# Fitting a Helical Minibinder to a DUF4303 Protein

The target is a DUF4303 domain-containing protein from Bacillota. Its binding site consists mostly of loops, with some helix and strand residues, and mixes acidic side chains with hydrophobic patches.

Target sequence: MIDMERYLYERVKPIIEGWKEEGIYAISFFIETNLVEDNIPVFIVSYNTEADCEEEDELISYRERRWNYASWRQEETPVISDEESTQFLLDWFSEKGIKNVGVEEGEQYDEEFRYIGKGPNGLYELLEVITTVAKRLHAEEVIKNKFGKEIPIIVHDLEYPWYMIEATEKANPPGLVDEFIEAVENGFED

The binder has 63 residues and meets this site with two helices.

Starting sequence: DFEKRIKQLYIEFMKAIRKLRKMFKDLGVLSYKEFKELKQEIKEEFREELEEVMEEFEEKKKR

Folding the sequences together gives this model.
Amino acid sequence: MIDMERYLYERVKPIIEGWKEEGIYAISFFIETNLVEDNIPVFIVSYNTEADCEEEDELISYRERRWNYASWRQEETPVISDEESTQFLLDWFSEKGIKNVGVEEGEQYDEEFRYIGKGPNGLYELLEVITTVAKRLHAEEVIKNKFGKEIPIIVHDLEYPWYMIEATEKANPPGLVDEFIEAVENGFED
Amino acid sequence: DFEKRIKQLYIEFMKAIRKLRKMFKDLGVLSYKEFKELKQEIKEEFREELEEVMEEFEEKKKR
């Protein structure tokens, strides 16, 4: 039996503990299916600092600079990306009996044109594990010990669909991600 | 620089997807089939551009 939670936790924890920058206020758990052919998820960990979002940029608002990953520093550390880690993920999908990995099946929009899809097959199941890893990092005080306080772990892609907001809410102590969620709901305006 | 180029690609992708969703959801000028096809094209272009940037970065690291 493949223990994906342990695999990810053991890879993510030392990345976070090794960060040297001051003013880190948020952590990115970036899970994206559009980075490679066949829509196999890539999982990348990164962060942003107060200095990064205080730096003015053209017409991008402070709220967007602070909460939109596309505006953050792009100093990324891959966790699932190379051949070995990708194969480990594929083996895990196979063990879970997930078929047609990378294919988005079923109805993606309801009668009111609201997105109700769960992404390509395999993604939602992986997000449940990644959420558990983030919860564990908070519960075992890895975050608190490293930063002196709890800081948000944003679980996301580049589209911020409902299931990524759900994952972010579940991954963090209550209230910790409220500013991020509000920013997404307002389309990063203001 | 590599970081700035990656940031630009992410922003362009987000803008393209937002525009497409607005055309489908708010303006009603696309069928569901058209929306899905155009979304796939945007994803493919993004992947191709990202691969080009990654290749250029790897070549520069070789000196």

All structures and binding effects here are model predictions, and experiments might show something different. Each round alters the current lead, meaning the best design so far.

## The two helical faces

Round 1 makes Y32F/K36R/F46H in the binder's second helix. Tyr32 hydrogen-bonds to target Gln108 and rests on target Tyr109, Lys36 grazes target Gln108, and Phe46 lies against target Asn34 and Leu35. The variant is disfavored by the calculation. It has no reliable bound arrangement, and no single change can be blamed.

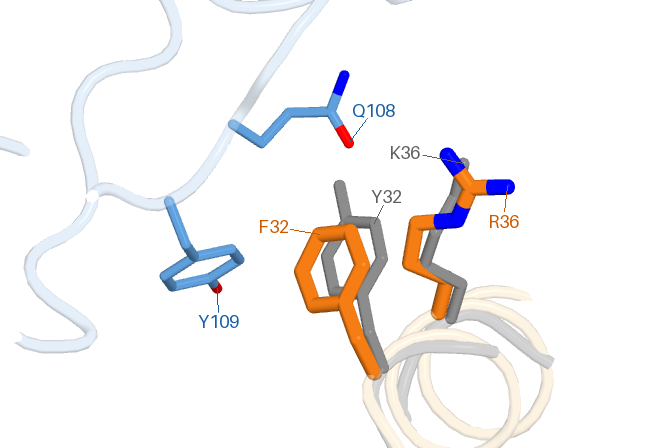
Y32F/K36R is overlaid on the earlier pose, with old side chains gray, new ones orange, and target Gln108 and Tyr109 blue. Dashes in these pictures mark polar contacts in a single prediction; the text follows the consensus of the predictions, so the two can differ.

Round 2 makes Y10R in the first helix, where Tyr10 touches target Phe30, Tyr69, Ala70, Gln74 and Leu158 and hydrogen-bonds to Glu76. This variant is expected to be a stronger binder and becomes the current lead. Arg10 still meets target Ala70 and Leu158, hydrogen-bonds to Gln74 and forms a salt bridge with Glu76. That charge pairing probably outweighs the hydrogen bonds lost at binder Tyr32 and Arg47.

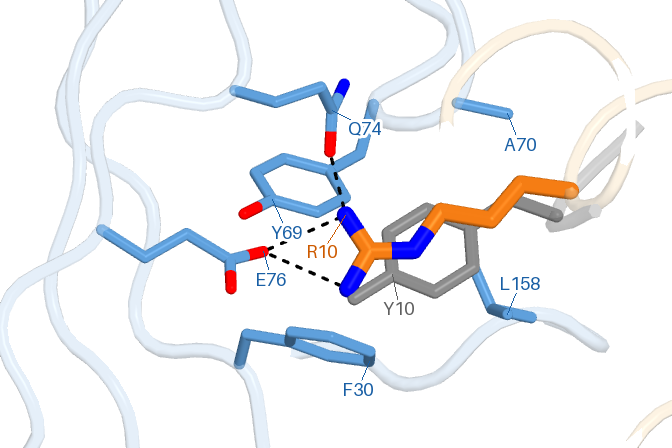
Y10R is shown among target Phe30, Ala70, Gln74, Glu76 and Leu158.

Round 3 combines K7R/R10S/K39R. Besides Arg10, this replaces Lys7, which lies on target Ser71 and Gln74, and Lys39, which pairs with target Glu159. By the model, the variant is far less likely to bind, and its placement is uncertain. Serine cannot supply Arg10's salt bridge, although the other changes may also contribute.

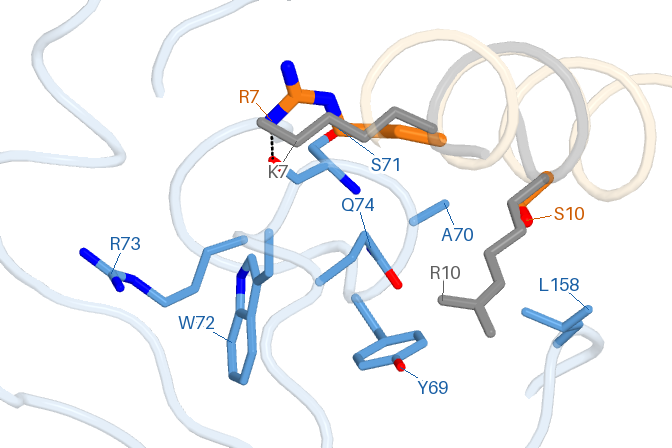
K7R/R10S appears beside target Ala70, Ser71, Gln74 and Leu158.

Round 4 makes R47D in the second helix, where Arg47 now only brushes target Asn34 and Leu35. The change is expected to reduce affinity sharply. No dependable complex emerges; perhaps aspartate is repelled by this acidic target.

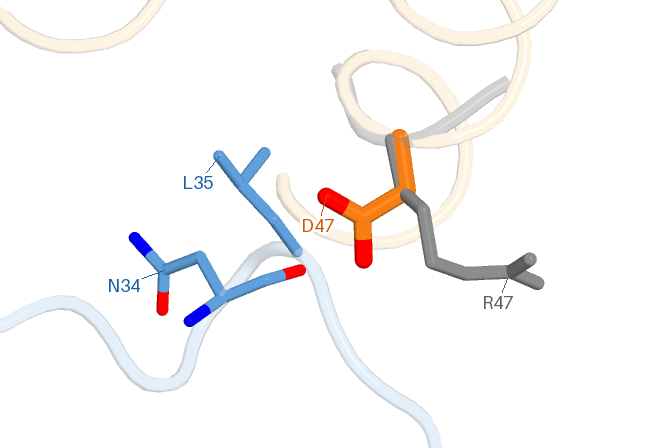
R47D is overlaid on the earlier pose near target Asn34 and Leu35.

## Aromatic contacts

Round 5 makes F24Y in the first helix, where Phe24 nestles against target Tyr109 and Phe113. The calculation strongly disfavors it and finds no convincing binding geometry. The added hydroxyl may be costly to bury, but no contacts confirm this.

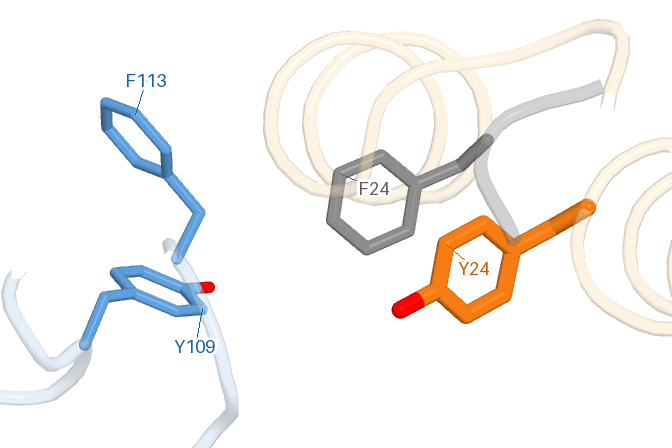
F24Y is shown with target Tyr109 and Phe113.

Round 6 makes F46I, replacing a second-helix ring that rests on target Leu158 in the current lead. The variant is expected to be a much weaker binder. It cannot be placed reliably, possibly because the shorter, branched isoleucine lacks the ring's reach.

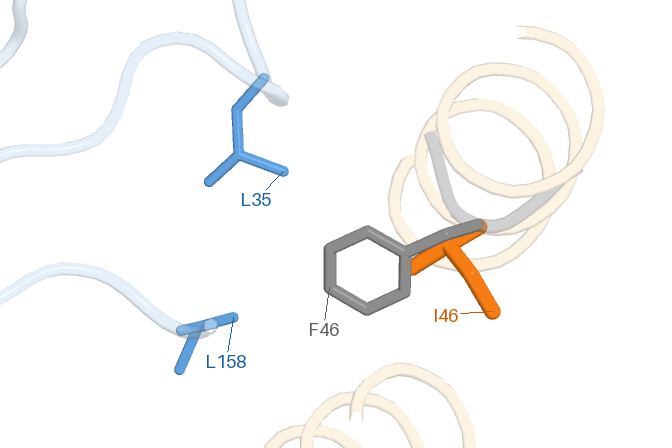
F46I is overlaid on the earlier pose beside target Leu35 and Leu158.

Round 7 makes F13Y in the first helix, where Phe13 also touches target Leu158. Predicted affinity is essentially unchanged, so the current lead stays. Tyr13 keeps that contact and adds a hydrogen bond to target Glu159, which may only repay the cost of displacing water.

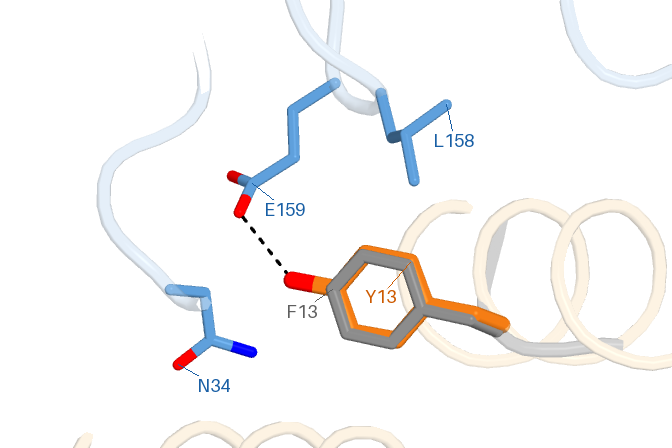
F13Y appears with target Asn34, Leu158 and Glu159.

Round 8 combines E3D/I11V/F24L along the first helix. Glu3 skims target Gln74, Ile11 meets target Ile60 and Ala70, and Phe24 sits on target Tyr109 and Phe113. The modelled interface deteriorates severely, leaving no trustworthy arrangement. All three side chains shrink, so lost packing is a plausible cause.

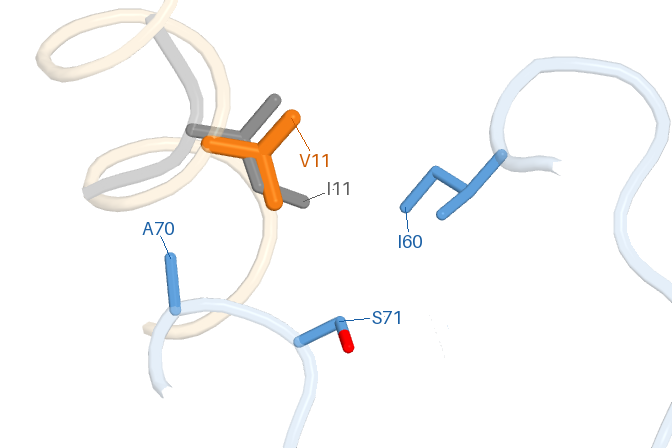
I11V is shown near target Ile60, Ala70 and Ser71.

## Polar contacts at the centre and rim

Round 9 makes K43S in the second helix, where Lys43 lightly touches target Asn34 and Glu159. The change is expected to reduce affinity. Ser43 only grazes target Asn34 and Leu35, so the contacts explain little, though losing a positive charge near Glu159 may matter.

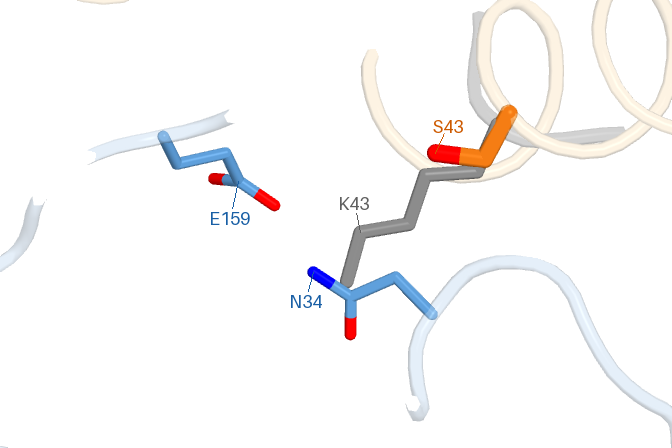
K43S appears beside target Asn34 and Glu159.

Round 10 makes M14Q midway along the first helix, where Met14 lies against target Asn68, Leu158 and Tyr160. The modelled interface improves greatly, and the variant becomes the current lead. Gln14 hydrogen-bonds to target Asn68 and the backbone of Leu158. Similar to methionine in length, glutamine apparently satisfies polar groups that methionine merely covers.

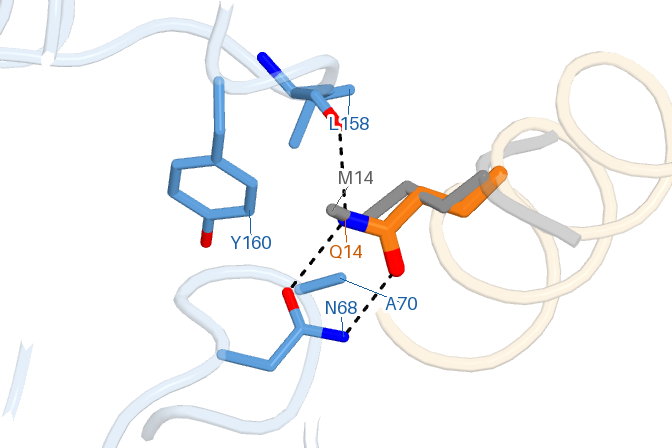
M14Q is shown among target Asn68, Ala70, Leu158 and Tyr160.

Round 11 combines E3R/F13Y/E44L. Glu3 now touches target Arg73 and Gln74, hydrogen-bonding to the latter's backbone; Phe13 meets target Leu158; and Glu44 has no consistent partner. The calculation favors the set, and all three changes enter the current lead. Arg3 forms a salt bridge with target Glu75, despite the like charge of nearby Arg73. Tyr13 hydrogen-bonds to target Glu159, Leu44 stays unengaged, and binder Lys7 gains contact with target Arg73. Since F13Y alone is neutral in round 7, the salt bridge is an attractive explanation, but no variant isolates it.

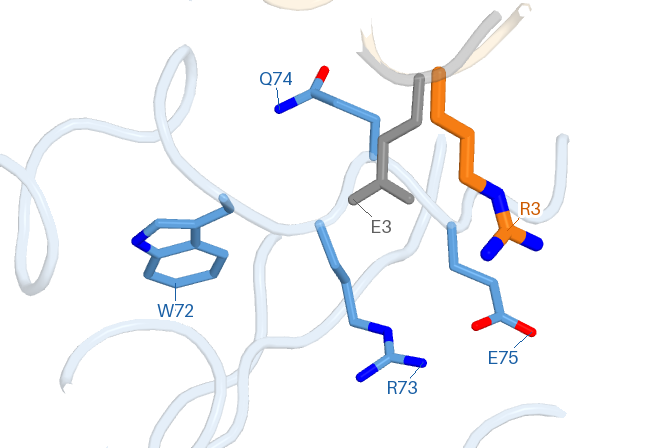
E3R appears with target Trp72, Arg73, Gln74 and Glu75.

## Along the target's loops

Round 12 combines K7R/F35W/R47L. Lys7 touches target Ser71, Arg73 and Gln74, and Phe35 rests on target Tyr109. Arg47 now lies along target Leu35 and Glu37 and hydrogen-bonds to the Val36 backbone. The result is expected to be a far weaker binder. Arg7 trades target Arg73 for Trp72, Trp35 adds a hydrogen bond to target Tyr109, and Leu47 meets only target Asn34. Binder Lys43 also loses its backbone hydrogen bond to that asparagine. A looser hold on this loop may be responsible, though the changes cannot be separated.

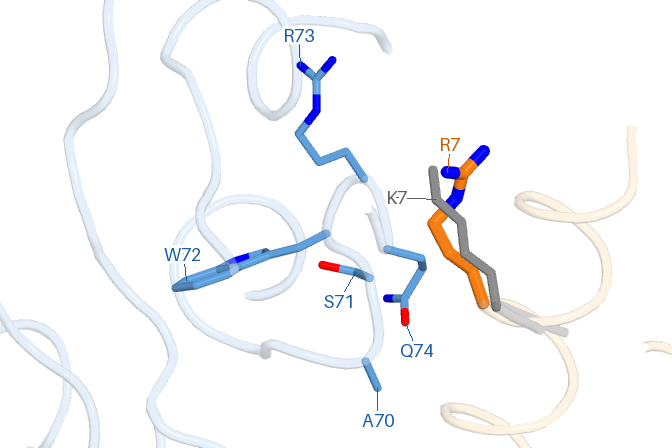
K7R is shown beside target Ser71, Trp72, Arg73 and Gln74.

Round 13 makes R3H/R10E/Y13F, replacing the binder's partners for target Glu75, Glu76 and Glu159, respectively. Binding is much less likely by the model, which settles on no clear complex. Removing two salt bridges and a hydrogen bond, while placing an acid near target Glu76, probably spoils the charge match.

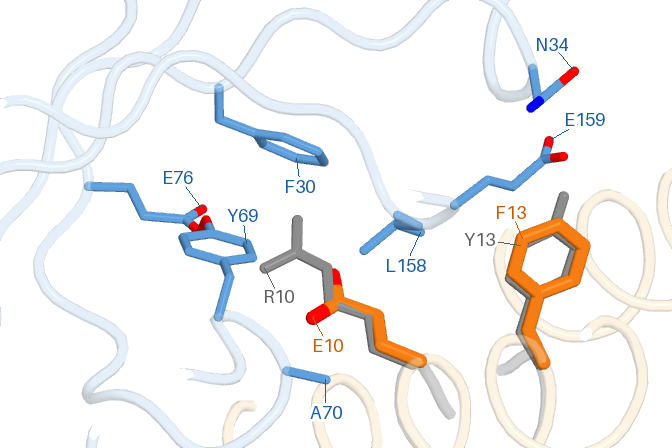
R10E/Y13F appears near target Phe30, Glu76, Leu158 and Glu159.

Round 14 combines F24Y/Y32H/R47W. Phe24 touches target Tyr109 and Phe113, Tyr32 shares that tyrosine, and Arg47 holds target Leu35 through Glu37. The modelled interface deteriorates markedly. Tyr24 and His32 keep their partners, while Trp47 lies on target Glu32, Asn34 and Leu35 and hydrogen-bonds to the Thr33 backbone. Binder Lys43 shifts from target Asn34 to Leu35, binder Arg10 leaves target Phe30, and binder Glu51 approaches the like-charged target Glu37. Together, these shifts may cost more than the new contacts return.

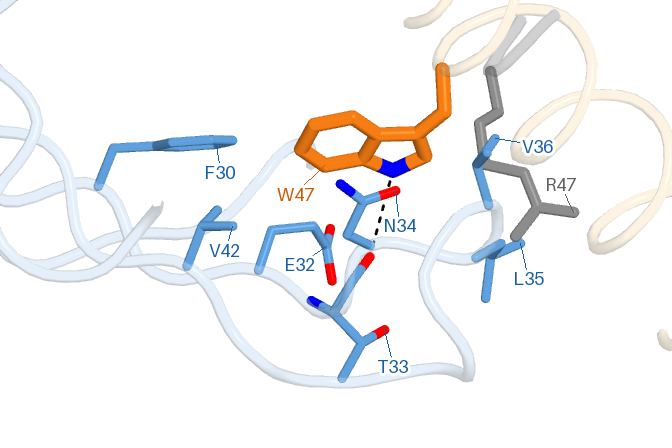
R47W is shown with target Glu32, Thr33, Asn34, Leu35 and Val36.

Round 15 makes K7L, replacing the lysine that spans target Ser71, Arg73 and Gln74. The calculation disfavors it. Leu7 retains only target Ser71, suggesting that leucine is too short or too nonpolar for this stretch.

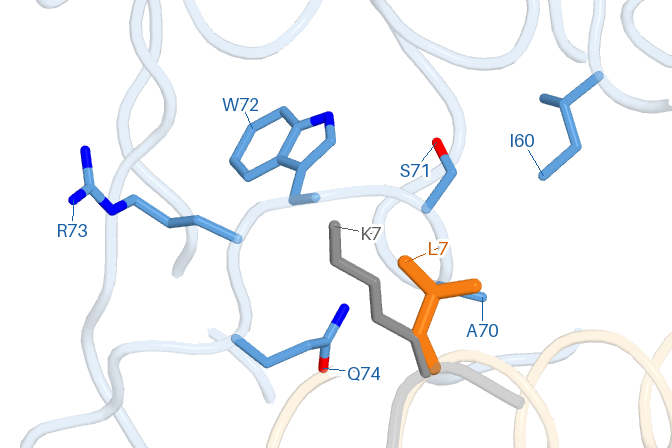
K7L appears beside target Ser71, Arg73 and Gln74.

Round 16 makes K25L in the first helix, where Lys25 leans on target Phe113. Expected affinity stays about level, and the current lead is retained. Leu25 only skims target Tyr109 and Phe113, so this position seems to contribute little.

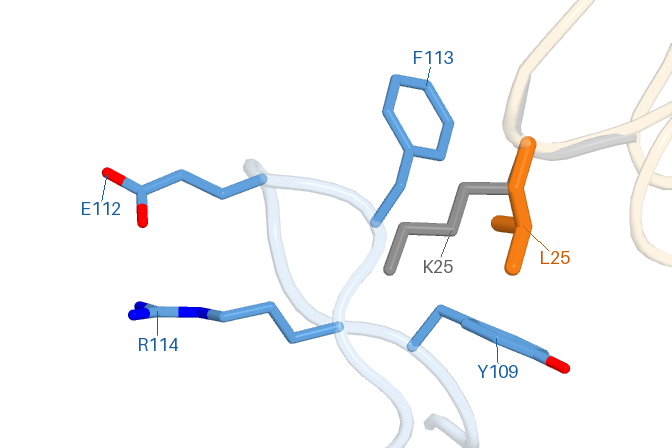
K25L is shown near target Tyr109 and Phe113.

## The assembled interface

The best design comes from round 11 and carries E3R/Y10R/F13Y/M14Q/E44L. It is expected to be a far stronger binder than the starting design, and its interface is predicted with confidence.

Final sequence: DFRKRIKQLRIEYQKAIRKLRKMFKDLGVLSYKEFKELKQEIKLEFREELEEVMEEFEEKKKR

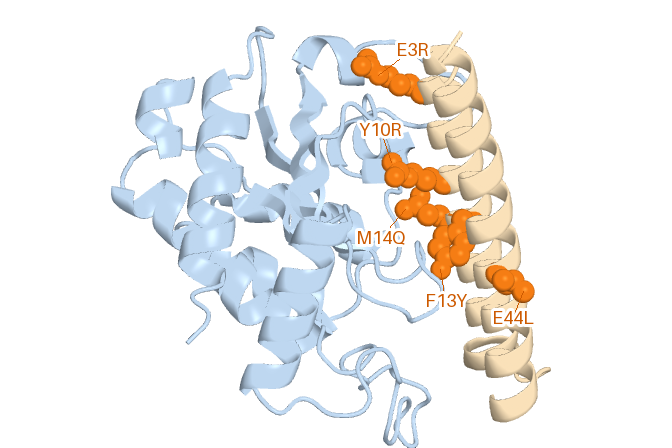
The whole complex shows the target in pale blue, the binder in pale orange, and side chains that differ from the start as orange spheres.

The predictions favor a binder that answers the target's acids with long, positive side chains and satisfies its central polar groups. The clearest evidence supports arginine at binder position 10, facing target Glu76, and glutamine at 14, bridging target Asn68 and the Leu158 backbone. In the model, binder Arg3 also pairs with target Glu75, and binder Arg21 and Lys39 with target Glu159.

Around these, the calculations favor phenylalanine at binder position 24 for target Tyr109 and Phe113, phenylalanine at 46 for target Leu158, lysines at 7 and 43, and arginine at 47. Position 13 accepts phenylalanine or tyrosine, and 25 accepts lysine or leucine. The predictions argue against an acid at 47, an added hydroxyl at 24, shorter side chains at 7, 43 or 46, and combinations that remove Arg10.